Biochemist: The target is a winged helix-turn-helix transcriptional regulator from Actinomycetota, possibly just one domain of it: MTDDALERVGTALADPTRRRILLVLLDRGAYPAELADALGAGRTNISNHLACLRGCGLVRATREGRQVRYELSSPRLAHALADLIDLELEVEQHHNDLDGRG

The starting binder is this nanobody: EVKLVESGGGLVQPGGSLRLSCAASGSGIRLLNMGWYRQTPGKQRDLVADILLIGIINYGDSVKGRFTISRDNTKNTVYLQMNSLKPEDTAVYYCYGKRDPYVEYWGQGTQVTVSS

In silico complex, binder last:
Amino acid sequence: MTDDALERVGTALADPTRRRILLVLLDRGAYPAELADALGAGRTNISNHLACLRGCGLVRATREGRQVRYELSSPRLAHALADLIDLELEVEQHHNDLDGRG
Amino acid sequence: EVKLVESGGGLVQPGGSLRLSCAASGSGIRLLNMGWYRQTPGKQRDLVADILLIGIINYGDSVKGRFTISRDNTKNTVYLQMNSLKPEDTAVYYCYGKRDPYVEYWGQGTQVTVSS
């Protein structure tokens, strides 16, 4: 499977909540409670998304007593996400009108 | 490369206001987090406020309610409106930006002095 990593990353990034989690973690490591608070989301919802991100290899968890701290899994991933954010995509004005209304 | 250029510091009386701005120059790079730290002699830099590209804001406890951070993502510029200034706000204020946890940028600092 030459594109398995791309599929995992693509699936992870498709969800808005997972994208927002990754953007917070790109800035700094965080506990699930902090993510839930910052994103205005339920704790179970955040925990489920973190489990997905961990399973895909995008985040790692470190036990700190009773709390678990999450962070991006590697510097290479951090640079890749930053590069994706830096993209200047020129979306055609009528793109959704042509493709989605058909 | 990214360079951060601060402006807006100075001397102000207690109860007064100042507005700091910091522009990030550098081709094609957006900063995930931009904000401000401040430092008094002999102490570590303390977070004043930061704001993520997606609009999530954090304030230091001592400035919450008095300071307001904002950013203009099209200009790569962050602003700090400082109201109800107190003598204890006197410090060098450093603009700060992160591309990711491993790439950070710092401005040269601007002096804010609150004194009668």
């Amino acid at each position: 499977m030459t594109d398995d990593a791309l599929e995992r990353v693509g699936t992870a990034l498709a969800d808005p909540t997972r994208r927002r989690i990754l953007l917070v973690l790109l800035d700094r490591g965080a506990y699930p409670a902090e993510l839930a608070d910052a994103l205005g989301a339920g704790r179970t919802n955040i925990s489920n998304h973190l489990a997905c991100l961990r399973g895909c290899g995008l985040v790692r968890a470190t036990r700190e007593g009773r709390q678990v701290r999450y962070e991006l899994s590697s510097p290479r991933l951090a640079h890749a996400l930053a590069d994706l954010i830096d993209l200047e995509l020129e979306v055609e004005q009528h793109h959704n009108d042509l493709d989605g209304r058909g | 490369e990214v360079k951060l250029v601060e402006s807006g510091g100075g001397l102000v009386q207690p109860g007064g206001s100042l507005r700091l701005s910091c522009a990030a120059s550098g081709s094609g790079i957006r900063l995930l987090n931009m904000g401000w730290y401040r430092q008094t002699p002999g102490k570590q830099r303390d977070l004043v406020a930061d704001i993520l590209l997606i609009g999530i804001i954090n304030y230091g406890d001592s400035v919450k309610g008095r300071f307001t951070i904002s950013r203009d993502n099209t200009k790569n510029t962050v602003y700090l409106q400082m109201n109800s200034l107190k003598p204890e706000d006197t410090a060098v204020y450093y603009c700060y930006g992160k591309r990711d946890p491993y790439v950070e940028y710092w401005g040269q600092g601007t002096q804010v002095t609150v004194s009668s």

Structural biologist: Every structure and every effect on binding here comes from computation rather than experiment.

Biochemist: Numbering sequentially along each chain, what verdict would you give the binder mutations Asn58Glu+Arg99Lys?

Structural biologist: Unfavourable; predicted binding goes down. In CDR3, Arg99 forms salt bridges with target Asp83 and Asp86, while Asn58 in CDR2 only grazes target Arg28. Lysine may span two carboxylates less well than arginine, but the variant has no reliable pose and either mutation could be responsible. The starting design remains the reference, our best so far.

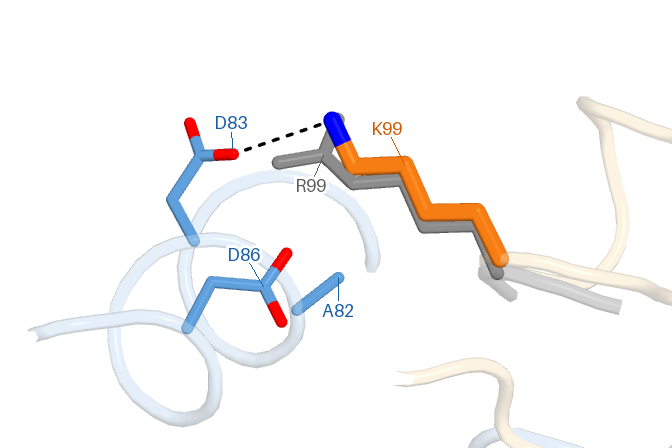
Arg99Lys, with the old side chain gray, the new one orange, and target Ala82, Asp83 and Asp86 blue. Dashes in these pictures mark polar contacts in a single prediction; the text counts only contacts that most of the models share.

Biochemist: Is binding enhanced by the Asp50Glu+Leu52Trp variant?

Structural biologist: No, it is predicted to be diminished. In CDR2, Asp50 pairs with target Arg28, and Leu52 rests against target Val24 and Asp27. Tryptophan may be too bulky there, though the variant's placement is too uncertain to tell.

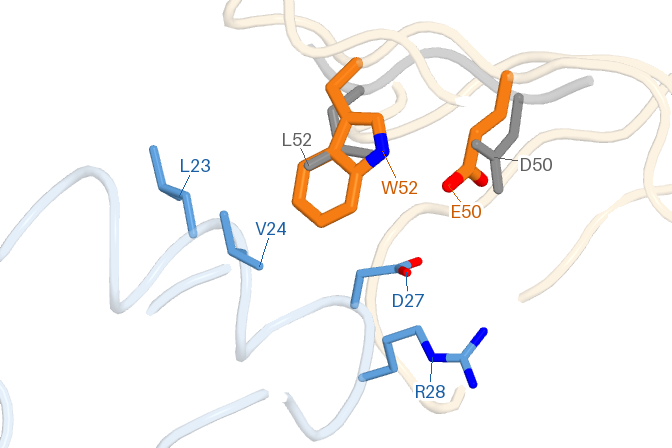
Asp50Glu+Leu52Trp beside target Val24, Asp27 and Arg28.

Biochemist: Following Ile54Asp, how does the binder compare with the reference?

Structural biologist: It is predicted to bind far worse. Ile54 in CDR2 lies against Leu23 on a target helix. No dependable pose emerges for the variant, but pressing a carboxylate onto that hydrophobic surface probably costs hydration with little in return.

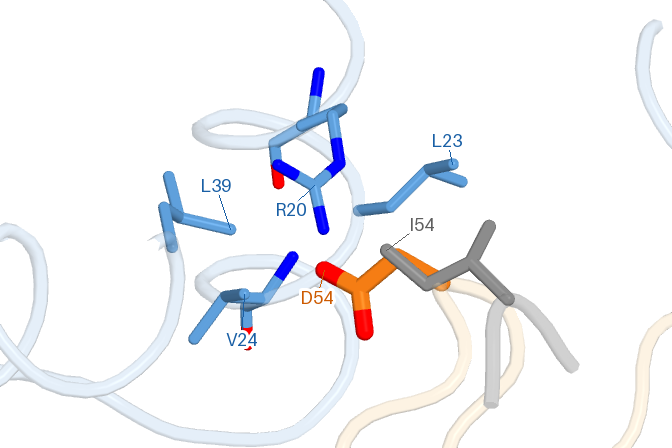
Ile54Asp laid onto the reference pose, with target Arg20, Leu23, Val24 and Leu39.

Biochemist: What is your verdict on Leu53Ile+Asp100Asn?

Structural biologist: Favourable; computed binding goes up, and this becomes the reference. Binder position 53 loses a faint contact with target Ile85. In CDR3, Asp100 packs against target Leu26 and Ala78 and hydrogen-bonds to His79, whereas Asn100 here only brushes target Ala82. Binder Arg30 also loses its backbone hydrogen bond to target Asp86. These losses don't explain the gain.

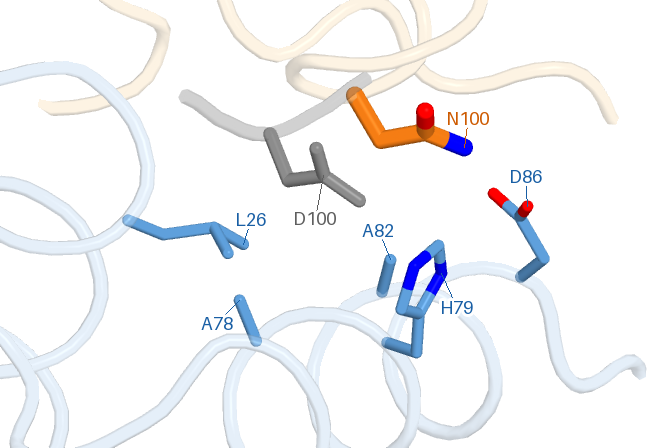
Asp100Asn with target Leu26, Ala78, His79 and Ala82.

Biochemist: Does Arg30His+Asn58Ser enhance binding?

Structural biologist: No, modelled binding is diminished. In this reference, Arg30 in CDR1 just reaches target Asp86, and histidine makes no lasting contact. Binder Ser58 grazes target Arg28 as asparagine does. Such faint contacts say little about the cause.

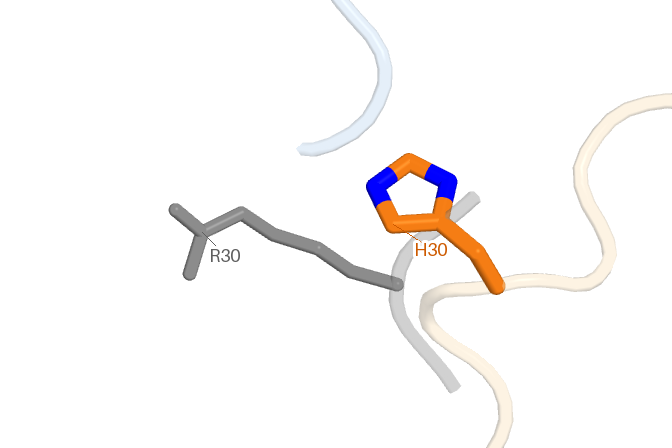
Arg30His, with no target residue close enough to draw.

Biochemist: How does Ile29Thr+Asp50Glu compare with the reference?

Structural biologist: It is predicted to bind better, and both mutations are carried forward. Thr29 in CDR1 lightly touches target Asp86, where isoleucine has no stable contact. Binder Arg30 gains packing against target Ile85 and a hydrogen bond to the Leu87 backbone. Binder Glu50 keeps the salt bridge to target Arg28, despite nearing the negative Asp27. A better-seated CDR1 may help, but neither mutation is isolated.

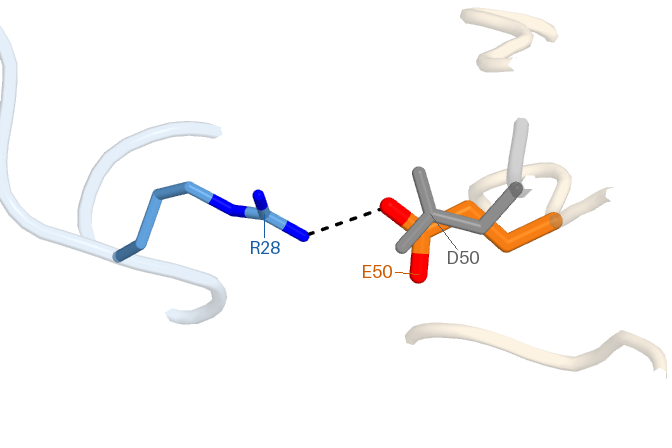
Asp50Glu beside target Arg28.

Biochemist: What verdict does Arg30His get on its own?

Structural biologist: Unfavourable; predicted binding falls. Binder Arg30 now lies along target Ile85, Asp86 and Glu88, with hydrogen bonds to Asp86 and Leu87 and a salt bridge to Glu88. Histidine keeps only the Ile85 packing, probably because it is shorter and mostly uncharged.

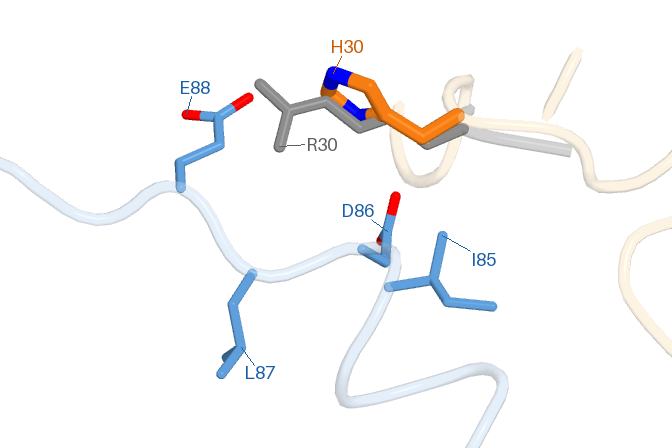
Arg30His with target Ile85, Asp86, Leu87 and Glu88.

Biochemist: Is binding enhanced by Thr29Lys+Leu52Tyr?

Structural biologist: No, it is greatly diminished in the prediction. Binder Lys29 only skims target Asp86 and Glu88. Tyr52 keeps leucine's packing against target Asp27 and adds hydrogen bonds to Asp27 and Arg28, but binder Ile54 comes off target Leu23. The new polar contacts may come at the price of more valuable hydrophobic packing.

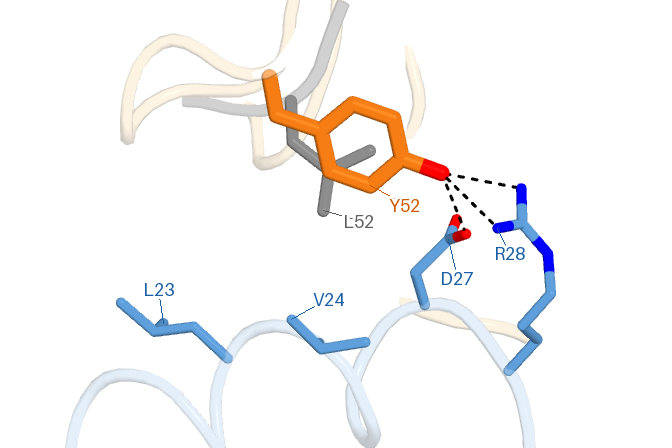
Leu52Tyr with target Leu23, Val24, Asp27 and Arg28.

Biochemist: After Thr29Pro+Leu52Val, how does the binder compare?

Structural biologist: It is expected to bind far worse than the reference, and it cannot be placed reliably. Proline could distort the CDR1 backbone near target Asp86, and valine may fall short of target Asp27, which binder Leu52 reaches.

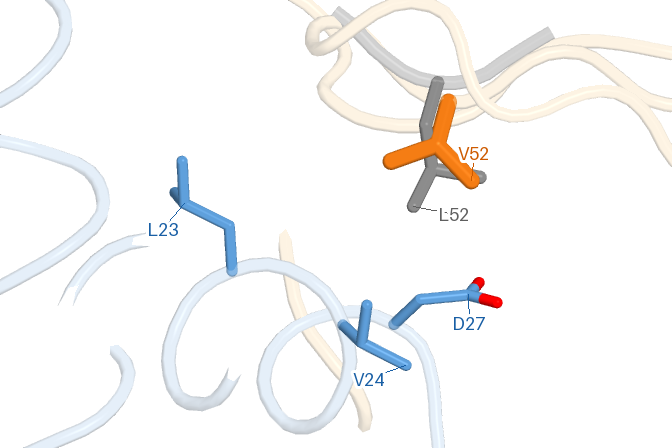
Leu52Val near target Leu23, Val24 and Asp27.

Biochemist: How would you judge Leu32Tyr+Leu52Tyr?

Structural biologist: Very unfavourable; computed binding drops sharply. Leu32 in CDR1 sits against target Leu26 and Asp27, and binder Leu52 meets that same aspartate. Two aromatic rings could overcrowd this helix, although there is no trustworthy pose to show it.

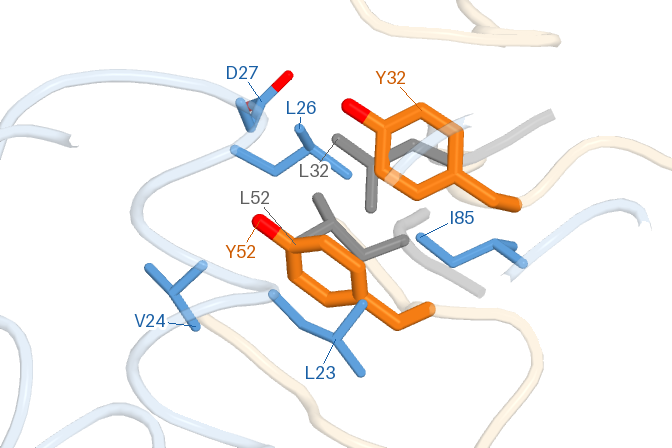
Leu32Tyr+Leu52Tyr with target Leu23, Val24, Leu26 and Asp27.

Biochemist: Does Leu32Val enhance binding?

Structural biologist: Yes, predicted binding is greatly enhanced, making this the reference. Valine retains leucine's contacts with target Leu26 and Asp27. Nearby, binder Arg30 gains a hydrogen bond to the backbone of target Ile85 and gives up packing against Glu88. My inference is that the smaller, beta-branched side chain lets CDR1 settle more snugly while still covering the helix.

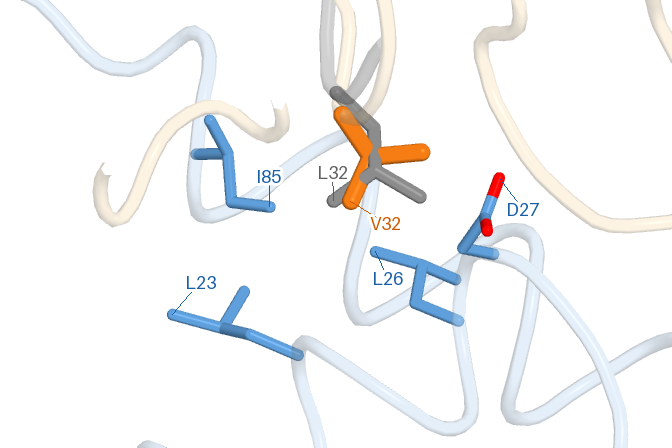
Leu32Val with target Leu23, Leu26, Asp27 and Ile85.

Biochemist: Where does Ile54Leu+Val103Phe stand against that reference?

Structural biologist: It is predicted to bind worse. Binder Leu54 meets target Arg20 and Leu23, just as isoleucine does. In CDR3, Phe103 turns a glancing contact with target His79 into packing, and binder Tyr102 joins it there. The added contacts leave the decline unexplained.

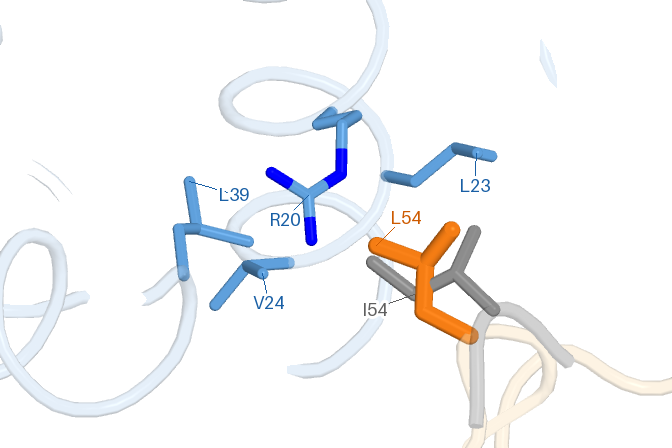
Ile54Leu with target Arg20, Leu23, Val24 and Leu39.

Biochemist: What verdict would you give Ile56Phe?

Structural biologist: Neutral; modelled binding is about flat, so the reference stays. In CDR2, Ile56 contacts target Ala38, and the ring extends that to Asp37. Binder Ile53 and Ile54 gain packing too, but Arg30 loses its packing against target Asp86, as does Leu52 against target Asp27. Gains and losses plausibly cancel.

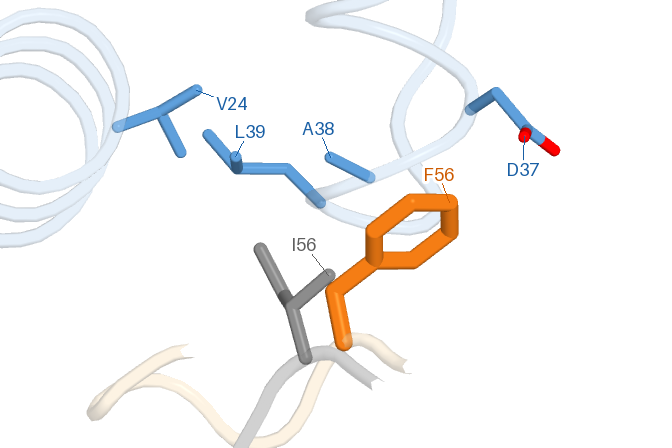
Ile56Phe beside target Asp37 and Ala38.

Biochemist: Is binding enhanced by Arg99Asn+Val103Thr?

Structural biologist: No, it is computed to be diminished. Binder Asn99 only brushes target Leu26 and Ala82, without arginine's salt bridges to Asp83 and Asp86, and Thr103 loses the light touch on target His79. Binder Leu52 loses packing too, as does Asn100, which in the current reference rests on target Leu26 and Ala78. The missing positive charge is a likely cause, though it isn't isolated.

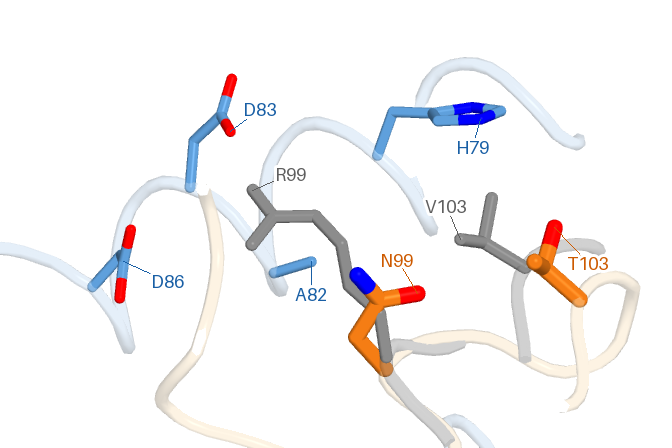
Arg99Asn+Val103Thr with target His79, Ala82, Asp83 and Asp86.

Biochemist: Following Lys98Val, how does the binder compare?

Structural biologist: It is predicted to bind comparably, and the mutation is not kept. Lys98 in CDR3 hydrogen-bonds to the backbone of target Asp27 but sits near the positive Arg28. Valine simply packs against Asp27, while binder Arg30 and Leu52 give up some contact. Relief from repulsion may offset those losses.

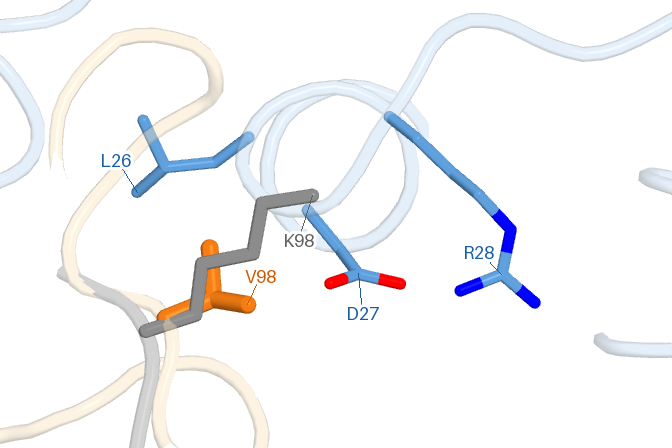
Lys98Val near target Leu26, Asp27 and Arg28.

Biochemist: And your verdict on Gly28His+Val32Phe?

Structural biologist: Strongly unfavourable; predicted binding goes far down. His28 in CDR1 hydrogen-bonds to target Asp86, which glycine hardly reaches. However, binder Phe32 keeps target Leu26 while losing Asp27, and binder Arg30 loses its packing on target Ile85 and Asp86 and its backbone bond to Asp86. Added bulk may unseat the loop, consistent with valine outperforming leucine at position 32.

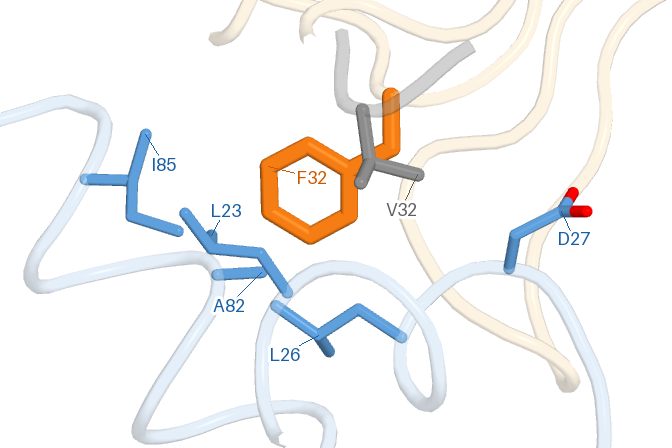
Val32Phe with target Leu26, Asp27 and Ile85.

Biochemist: Does Arg30Tyr+Asn58Ser enhance binding?

Structural biologist: No, expected binding is diminished. Binder Tyr30 preserves the packing against target Ile85 and Asp86, but not arginine's hydrogen bonds to the Ile85 and Leu87 backbone. Binder Ser58 loses a marginal contact with target Arg28. Arginine's ability to donate several hydrogen bonds probably matters here.

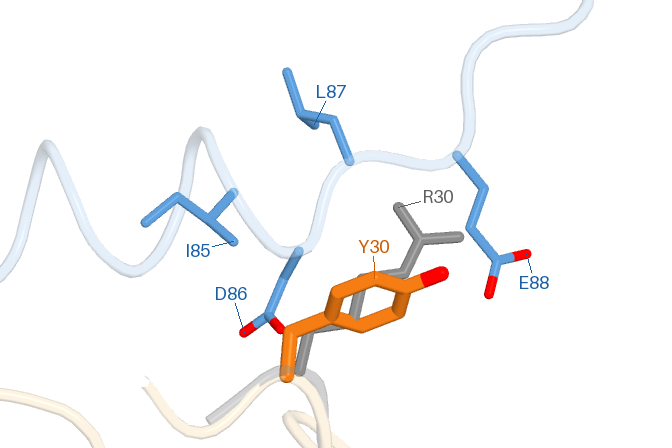
Arg30Tyr with target Ile85, Asp86, Leu87 and Glu88.

Biochemist: How does Gly28Tyr+Leu52Glu compare with the reference?

Structural biologist: It is predicted to bind far worse. Binder Tyr28 gains packing against target Asp86. Glu52 loses leucine's contact with target Val24, sits by the negative Asp27 and pairs with Arg28. Binder Glu50 loses its own bridge to that arginine, and Arg99 loses its bridge to target Asp86 while gaining a hydrogen bond to His79. The extra acid seems to compete for an existing partner, though the tyrosine may also contribute.

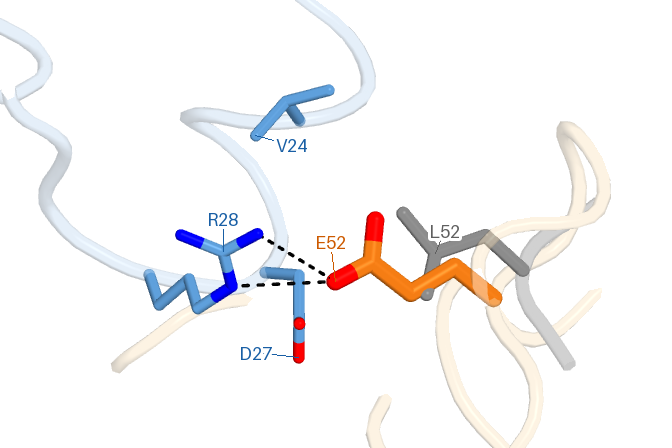
Leu52Glu beside target Val24, Asp27 and Arg28.

Biochemist: What verdict would you give Asn58Phe+Tyr102Met?

Structural biologist: Neutral; computed binding is essentially flat, and the reference stands. Binder Phe58 packs against target Arg28, which asparagine only grazes. Met102 keeps target Pro75 and trades Ala78 for His79, while binder Arg30 loses its hydrogen bond to target Ile85. These look like roughly even exchanges.

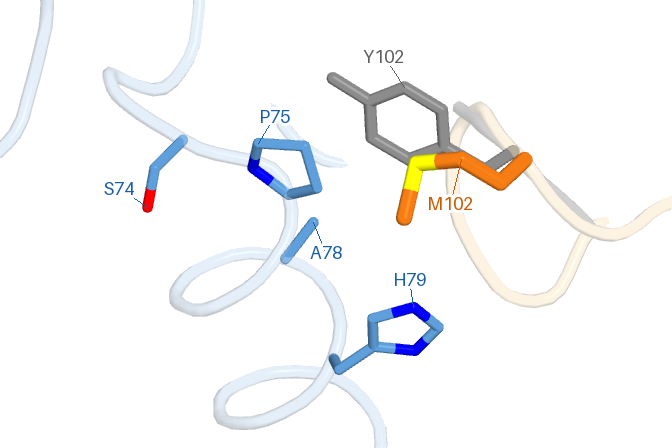
Tyr102Met with target Pro75, Ala78 and His79.

Biochemist: Which design comes out best overall?

Structural biologist: The one carrying Ile29Thr+Leu32Val+Asp50Glu+Leu53Ile+Asp100Asn. It has a confidently modelled interface and is predicted to bind far better than the start. Its sequence is: EVKLVESGGGLVQPGGSLRLSCAASGSGTRLVNMGWYRQTPGKQRDLVAEILIIGIINYGDSVKGRFTISRDNTKNTVYLQMNSLKPEDTAVYYCYGKRNPYVEYWGQGTQVTVSS

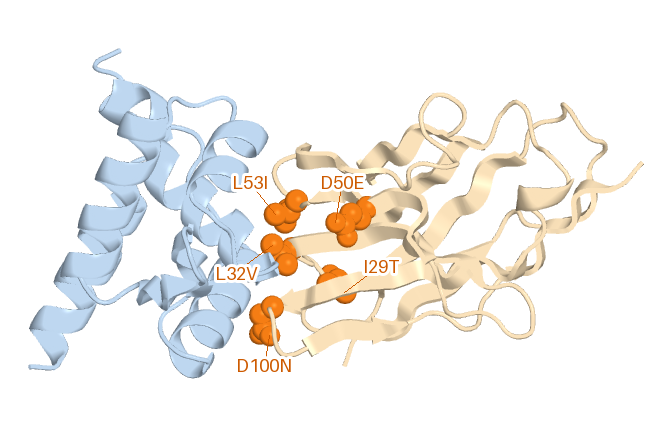
The whole final complex, with the target pale blue, the binder pale orange and side chains that differ from the start as orange spheres.

Biochemist: So what does this target want from a binder?

Structural biologist: The predictions favour compact hydrophobic side chains against the target helix bearing Leu23, Val24 and Leu26: binder Val32, Leu52 and Ile54. Valine at 32 is the only gain traceable to a single mutation.

Around that patch, they favour arginine at binder position 30, for the backbone of target Ile85 and Leu87, and at 99, for target Asp83 and Asp86. An acid at binder position 50 pairs with target Arg28. Binder Asn33 hydrogen-bonds to target Asp27, and binder Asn100, Pro101 and Tyr102 cover target Leu26, Pro75, Ala78 and His79, although no variant probes positions 33 or 101. Binder positions 56 and 98, and perhaps 58 and 102, tolerate some change without predicted benefit.

The predictions argue against an acid at binder position 54 and against replacing either arginine. Paired mutations also caution against rings at 28, 32 or 52, and every variant replacing Leu52 fares worse. Extra contacts alone are a poor guide: a side chain that lets its neighbours stay seated appears to be worth more than one that simply touches more of the target.